A phenylalanine on a β-strand marks this site on a eukaryotic aspartate dehydrogenase domain-containing protein. Beside it lie the strand's backbone, available for pairing, and a leucine at its near end. The starting design, a 66-residue minibinder, lays its first strand along this edge and its helix against the neighbouring hydrophobic surface.

Target sequence: MWGVHDIHSMAKRGSLTGLALTMKFHPDSLKLVGELERKLMEVKEKEGEQVLYEGPLRPLCSLAPNNVNTMACAALAGFTVGFDKTQATLISNKMLHAHIVEIVVYGPDKGDLGRFSVTTQRVNPSAPGAVTGQATFMSFLNSMLEAGGKTNGFHFC

Starting binder: SNLERKIVRWDDGAVMYFTIDREGKKVVPEPLSVAPDHPKYALDERRLEAILEDAREDGYRIIYIN

Predicted starting complex, target first:
Amino acid sequence: MWGVHDIHSMAKRGSLTGLALTMKFHPDSLKLVGELERKLMEVKEKEGEQVLYEGPLRPLCSLAPNNVNTMACAALAGFTVGFDKTQATLISNKMLHAHIVEIVVYGPDKGDLGRFSVTTQRVNPSAPGAVTGQATFMSFLNSMLEAGGKTNGFHFC
Amino acid sequence: SNLERKIVRWDDGAVMYFTIDREGKKVVPEPLSVAPDHPKYALDERRLEAILEDAREDGYRIIYIN
């Protein structure tokens, strides 16, 4: 993947850095507590993407403690940019038959080519209520972290 | 196989799509979204080639689909 150089450009997103993580699930595949559990119950029958959480990763880890995807998010945040700096978005979508993880990395300035970002999306087909194993998300996360350790240029790891 | 889709967004709004086979070390770029007579075509061509050259340096083979 691409490195996280120039993360200061992310300050406009409220303590966000060069990483943004989005996770999308069928509502029956989510195990949430506290305010997120209540919000899930309010929106789980609504059509389309329902944003359950948008903000720093750390509060999300407390609200989704038993979800394998939450463990993958914590590993990402703990390694690259920290729980307080990674932007996280959690989405419920009752039409999903997959677990979707998207990661956005903001790349360096490439001069006259411009500035860029790379979104990597992983789609794991899953029936509603199914749980994706932690190893699948960790493999995806490890490829992102390997690229993040490199300087300059485009890396697909 | 372990396929991933990459979406590269540029600050002028240009978007490029790639399919990556990490285990097989293959990159499949989608065709540029602008036509050859578009004012930004030459710029997007340079962007694509820069991405593909870096991928080759990382050991990837470029697969074109027509």
């Amino acid at each position: 993947m691409w490195g996280v150089h120039d993360i200061h450009s992310m300050a406009k997103r409220g303590s966000l850095t060069g990483l943004a993580l989005t996770m999308k699930f069928h509502p029956d595949s989510l195990k949430l507590v506290g305010e997120l559990e209540r919000k899930l119950m309010e929106v789980k029958e609504k059509e389309g993407e329902q944003v359950l959480y948008e903000g720093p990763l750390r509060p999300l880890c407390s609200l989704a403690p038993n979800n394998v995807n939450t463990m993958a998010c914590a590993a990402l945040a703990g390694f690259t940019v920290g729980f307080d700096k990674t932007q996280a978005t959690l989405i419920s979508n009752k039409m999903l038959h997959a677990h979707i993880v998207e990661i956005v990395v903001y790349g360096p300035d490439k001069g006259d080519l411009g500035r860029f970002s790379v979104t990597t999306q992983r789609v794991n087909p899953s029936a509603p209520g199914a749980v994706t194993g932690q190893a699948t998300f960790m493999s995806f996360l490890n490829s992102m972290l390997e690229a993040g350790g490199k300087t300059n240029g485009f890396h697909f790891c | 196989s372990n396929l991933e889709r990459k979406i590269v967004r540029w600050d002028d709004g240009a978007v490029m799509y790639f399919t990556i086979d990490r285990e097989g070390k293959k990159v499949v770029p989608e065709p540029l979204s602008v036509a050859p007579d578009h004012p930004k075509y030459a710029l997007d061509e340079r962007r694509l080639e820069a991405i593909l050259e870096d991928a080759r340096e990382d050991g990837y083979r470029i697969i074109y689909i027509n």

All structures and binding outcomes here come from prediction, and none from measurement. Mutations are made in the binder, each time on the baseline, the best design so far, which at first is the starting one.

The R5F, A50S variant is predicted to show far weaker binding than the baseline. Binder R5 pairs with target Q121 through its backbone, while A50 only grazes target L113 and F154. The variant has no reliable pose, and since phenylalanine could form the same backbone bond, these contacts leave the loss unexplained.

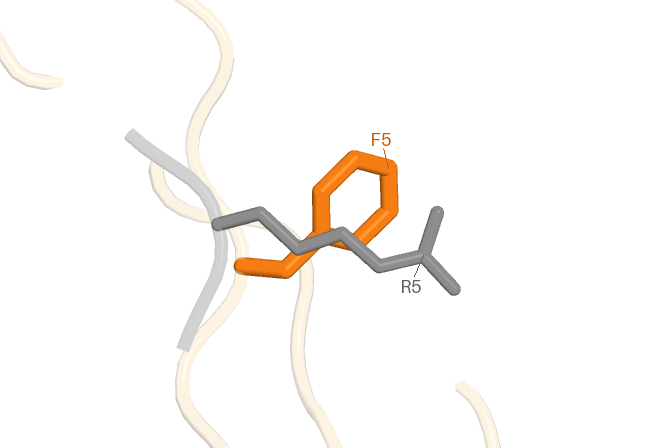
R5F on the earlier design's pose, with the old side chain gray and the new one orange; target residues, blue in close-ups, are too distant to appear. Throughout, dashed lines are the polar contacts of just the one model drawn; the description keeps to bonds found in a majority of the models.

In the W10R variant, the predicted bond with the target is far weaker than in the baseline. W10, on the binder's first strand, rests against target L113, G114, F116 and F154. Arginine puts a charge on this nonpolar patch, probably the reason no dependable complex emerges.

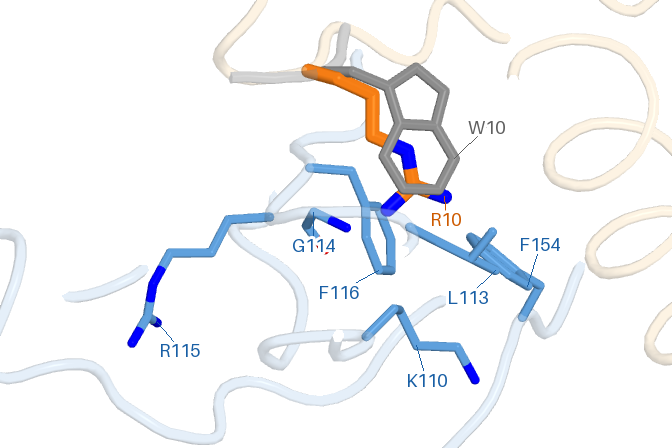
W10R on the earlier design's pose, near target L113, F116 and F154.

With R46Y and D54N in place, the target is predicted to be engaged far worse than by the baseline. On the binder's helix, R46 forms a salt bridge with target D112, and D54 hydrogen-bonds to the backbone of target F154. Tyrosine cannot supply the charge, a plausible cost, but the placement is too uncertain to separate the two mutations.

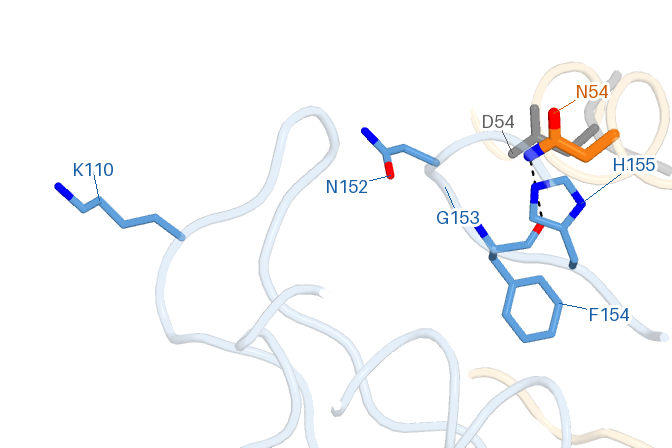
D54N beside target G153, F154 and H155.

The I20K, R47I variant is expected to bind much more weakly than the baseline. I20, on the binder's second strand, lies against target F156, and helix residue R47 hydrogen-bonds to the backbone of target L113. The pair adds charge at a hydrophobic contact and removes a hydrogen-bond donor; either could explain why no convincing pose remains.

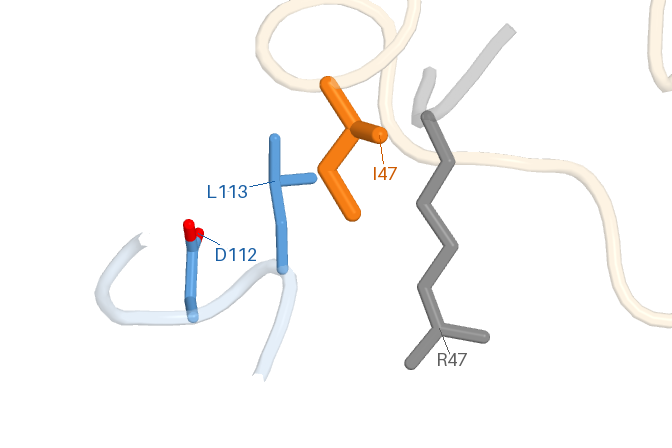
R47I on the earlier design's pose, near target D112 and L113.

In the I7V, D54S variant, the modelled bond is about as strong as in the baseline. V7 keeps the backbone pairing with target T119, while S54 makes no lasting contact. Elsewhere, some packing on target F154 and F156 gives way to contacts with target W2 and V118. The aspartate's contacts thus appear dispensable, and the baseline stands.

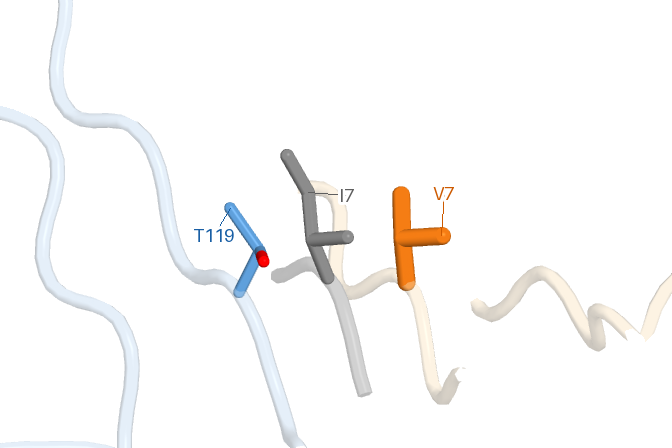
I7V opposite target T119.

With E4P and W10F in place, predicted engagement is far worse than for the baseline, and the pose is unreliable. Binder E4 lies against target T120 and F140 and forms a salt bridge with R122. Proline removes that charge and suits strands poorly, while phenylalanine offers target L113 and F116 a smaller ring. Both could contribute.

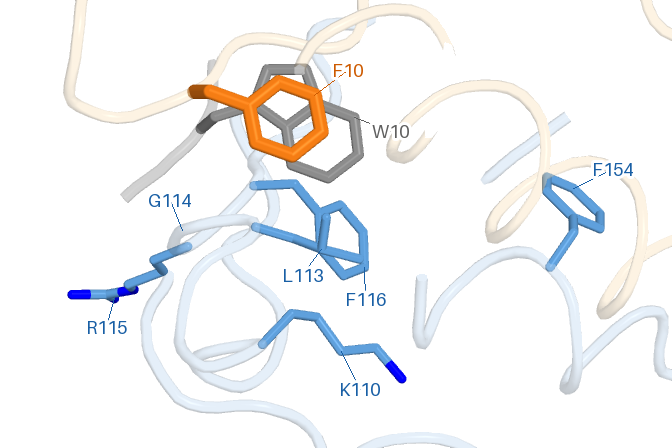
W10F near target L113, F116 and F154.

The W10F, D54K variant is predicted to show stronger binding than the baseline. Of the tryptophan's four target partners, F10 keeps only F116. K54 leaves target G153 and F154 to lie against W2, and the pose shifts: binder I51 also reaches W2, I20 meets target M1, and L3 pairs with target V123. Lysine's long chain may suit the aromatic face of W2. Both mutations enter the baseline, and the tolerance of W10F here casts suspicion on E4P in the previous variant.

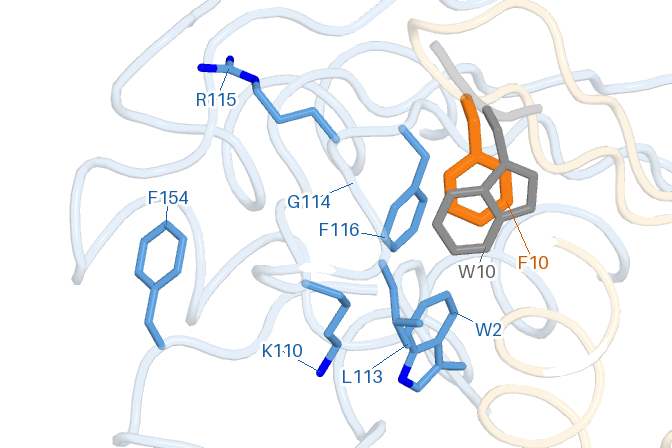
W10F among target W2, L113 and F116.

In the E4K, Y60F variant, the computed bond is far weaker than in the baseline. Lysine replaces the binder's salt bridge to target R122 with a like charge, a likely source of repulsion. Binder Y60, a loop residue resting on target M1, also loses its hydroxyl. Without a trustworthy pose, their shares remain unknown.

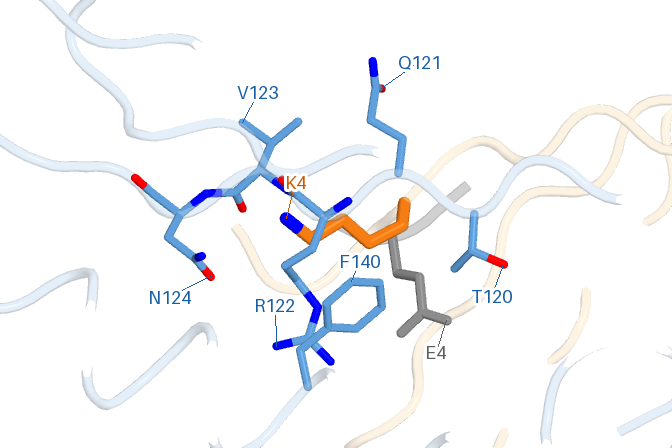
E4K on the earlier design's pose, near target T120, R122 and F140.

With K6H and F10L in place, the target is predicted to be engaged far worse than by the baseline. Binder K6 touches target M1 and hydrogen-bonds to T120, while F10 covers target F116. Histidine has less reach and leucine lacks an aromatic ring, so either may be why the complex cannot be modelled with confidence.

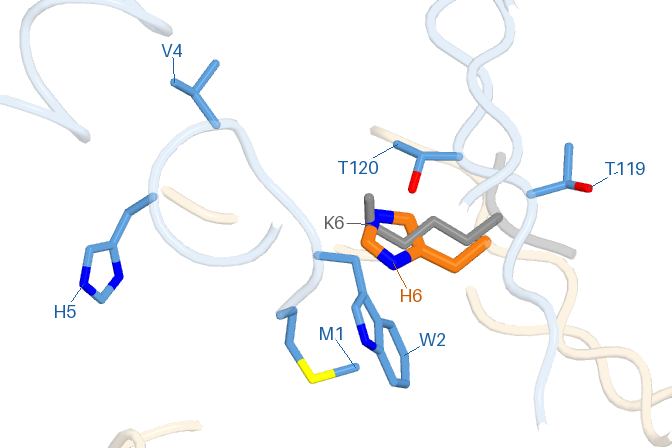
K6H near target M1, W2 and T120.

The F10W variant is expected to bind more strongly than the baseline. The restored tryptophan keeps target F116 and regains L113 and G114, suggesting that the larger ring covers this patch better. It joins the baseline, which now differs from the start only by D54K, so the predicted gain to this point belongs to that lysine.

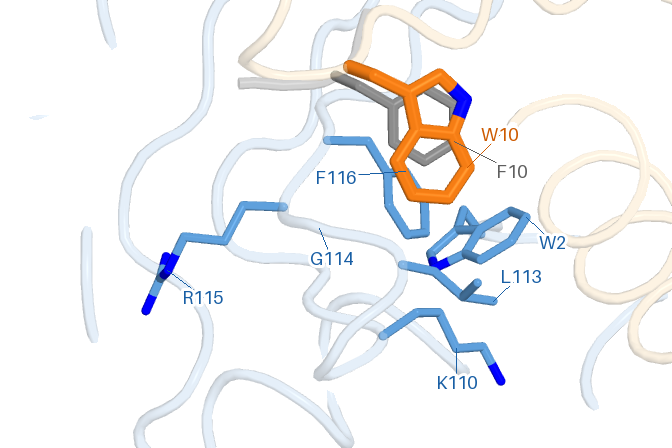
F10W against target L113, G114 and F116.

In the E4T variant, the predicted bond is far weaker than in the baseline. T4 touches target F140 but loses the packing on T120 and R122, along with the salt bridge. Binder K6 and I20 also lose packing on target M1. This single mutation suggests that glutamate's charge and reach matter, consistent with the proline and lysine variants.

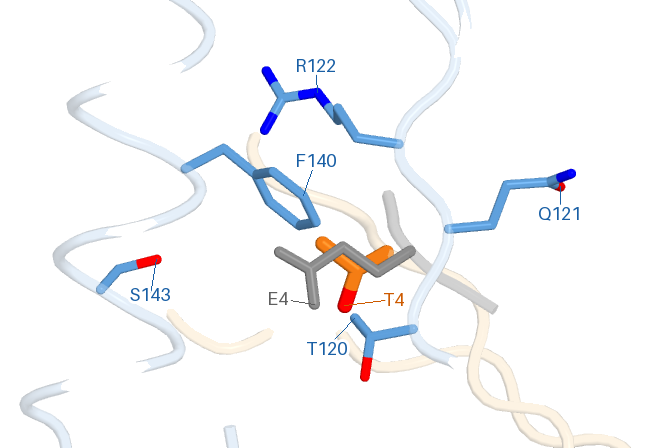
E4T near target T120, R122 and F140.

With R22Q in place, modelled engagement is far worse than for the baseline. Binder loop residue R22 sits near the like charge of target R122, but it also lies against S143 and hydrogen-bonds to its backbone. Q22 merely brushes target M1. The contact with S143 seems worth more than relief from repulsion.

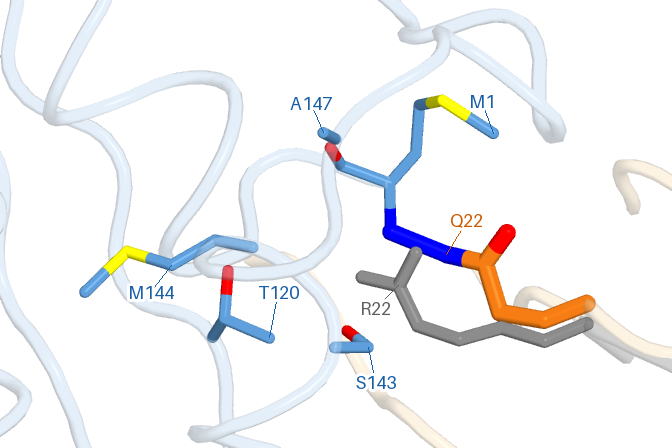
R22Q near target M1 and S143.

The N2V, K6R variant is expected to show far weaker binding than the baseline. V2, in the binder's opening loop, keeps target R122 and adds N124. R6 retains the hydrogen bond to target T120 but loses packing there and both contacts with M1. The broader arginine tip may fit poorly, though N2V cannot be excluded.

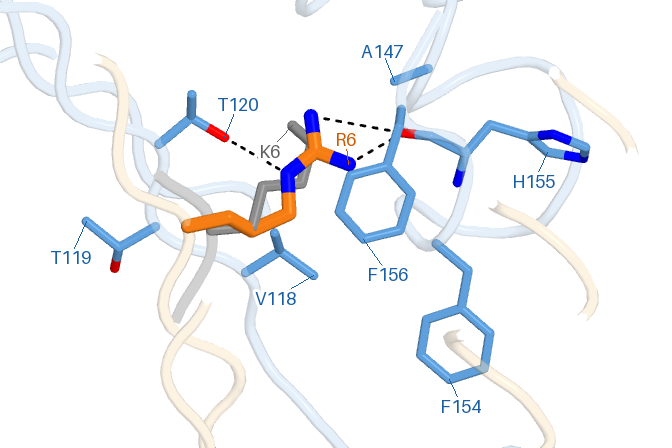
K6R near target V118, T120 and F156.

In the R5N, I20V variant, the predicted bond is stronger than in the baseline. N5 preserves the backbone pairing with target Q121 and adds a further hydrogen bond to it, while V20 draws back from target M1. The amide's new bond is a plausible source of the gain, although neither mutation is tested alone. Both are carried forward.

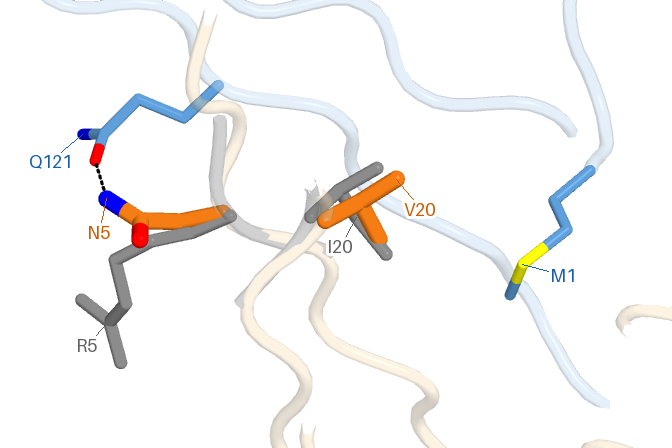
R5N and I20V with target Q121 and M1.

With D11Y and R47M in place, the target is predicted to be engaged far worse than by the baseline, with no dependable pose. Binder D11, just past the first strand, pairs with the backbone of target R115 and lies against that residue, where a negative charge may help. Methionine, like isoleucine earlier, cannot replace the side-chain hydrogen bond from binder R47 to target L113. Either loss may matter.

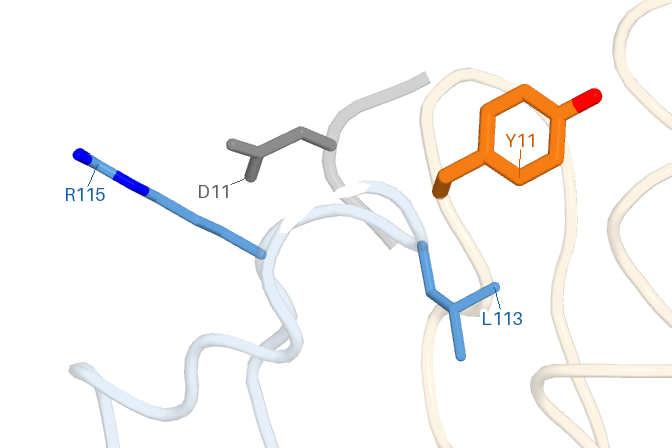
D11Y on the earlier design's pose, near target L113 and R115.

The W10F, R46K variant is expected to bind far more weakly than the baseline. K46 preserves the salt bridge to target D112 and the contact with L113. F10 keeps target F116 but gives up K110, L113 and G114, and binder L43 and I51 lose packing too. The smaller ring is the likelier cause, given the earlier gain from F10W alone.

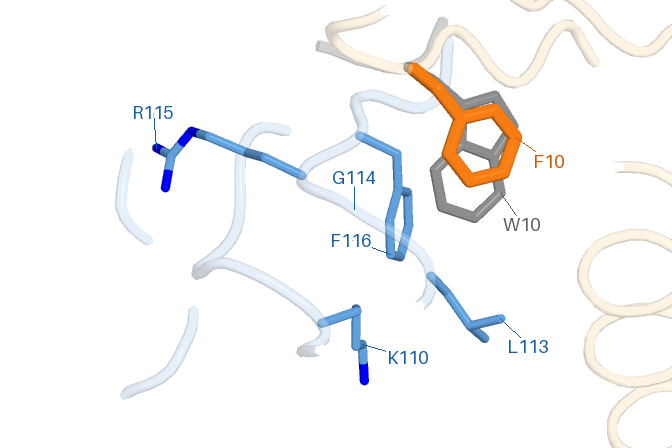
W10F near target K110, L113 and F116.

The best design overall carries R5N, I20V and D54K. It has a confidently modelled interface and is predicted to bind far better than the start.

Final binder: SNLENKIVRWDDGAVMYFTVDREGKKVVPEPLSVAPDHPKYALDERRLEAILEKAREDGYRIIYIN

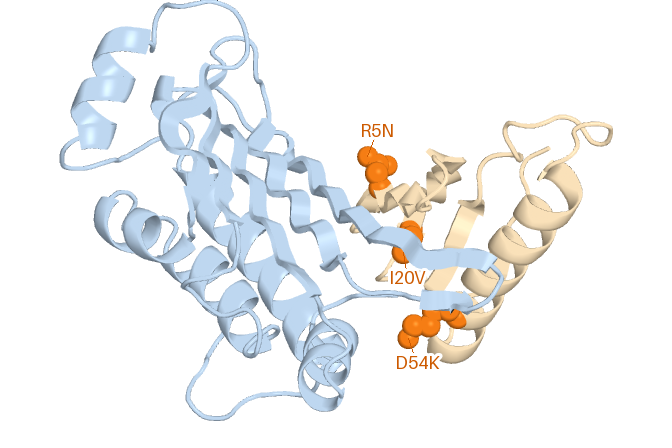
The final complex, with the target pale blue, the binder pale orange and the side chains that differ from the start as orange spheres.

The predictions favor a binder strand whose backbone pairs with target R115, S117, T119 and Q121. Along it, they favor tryptophan at position 10 to cover target L113 and F116, glutamate at 4 for target R122, and lysine at 6 between target M1 and T120. Asparagine at 5, facing target Q121, is supported only together with valine at 20. In the following loop, arginine at 22 is preferred for reaching target S143.

On the helix, they favor lysine at 54, which in the final model lies on target W2 and forms a salt bridge with D6. Less directly, they support a positive charge at 46 for target D112 and a hydrogen-bond donor at 47 for the backbone of target L113. They disfavor a charged or smaller side chain at 10, loss of the acid at 4, and trading the arginine at 22 for glutamine merely because a like charge lies nearby.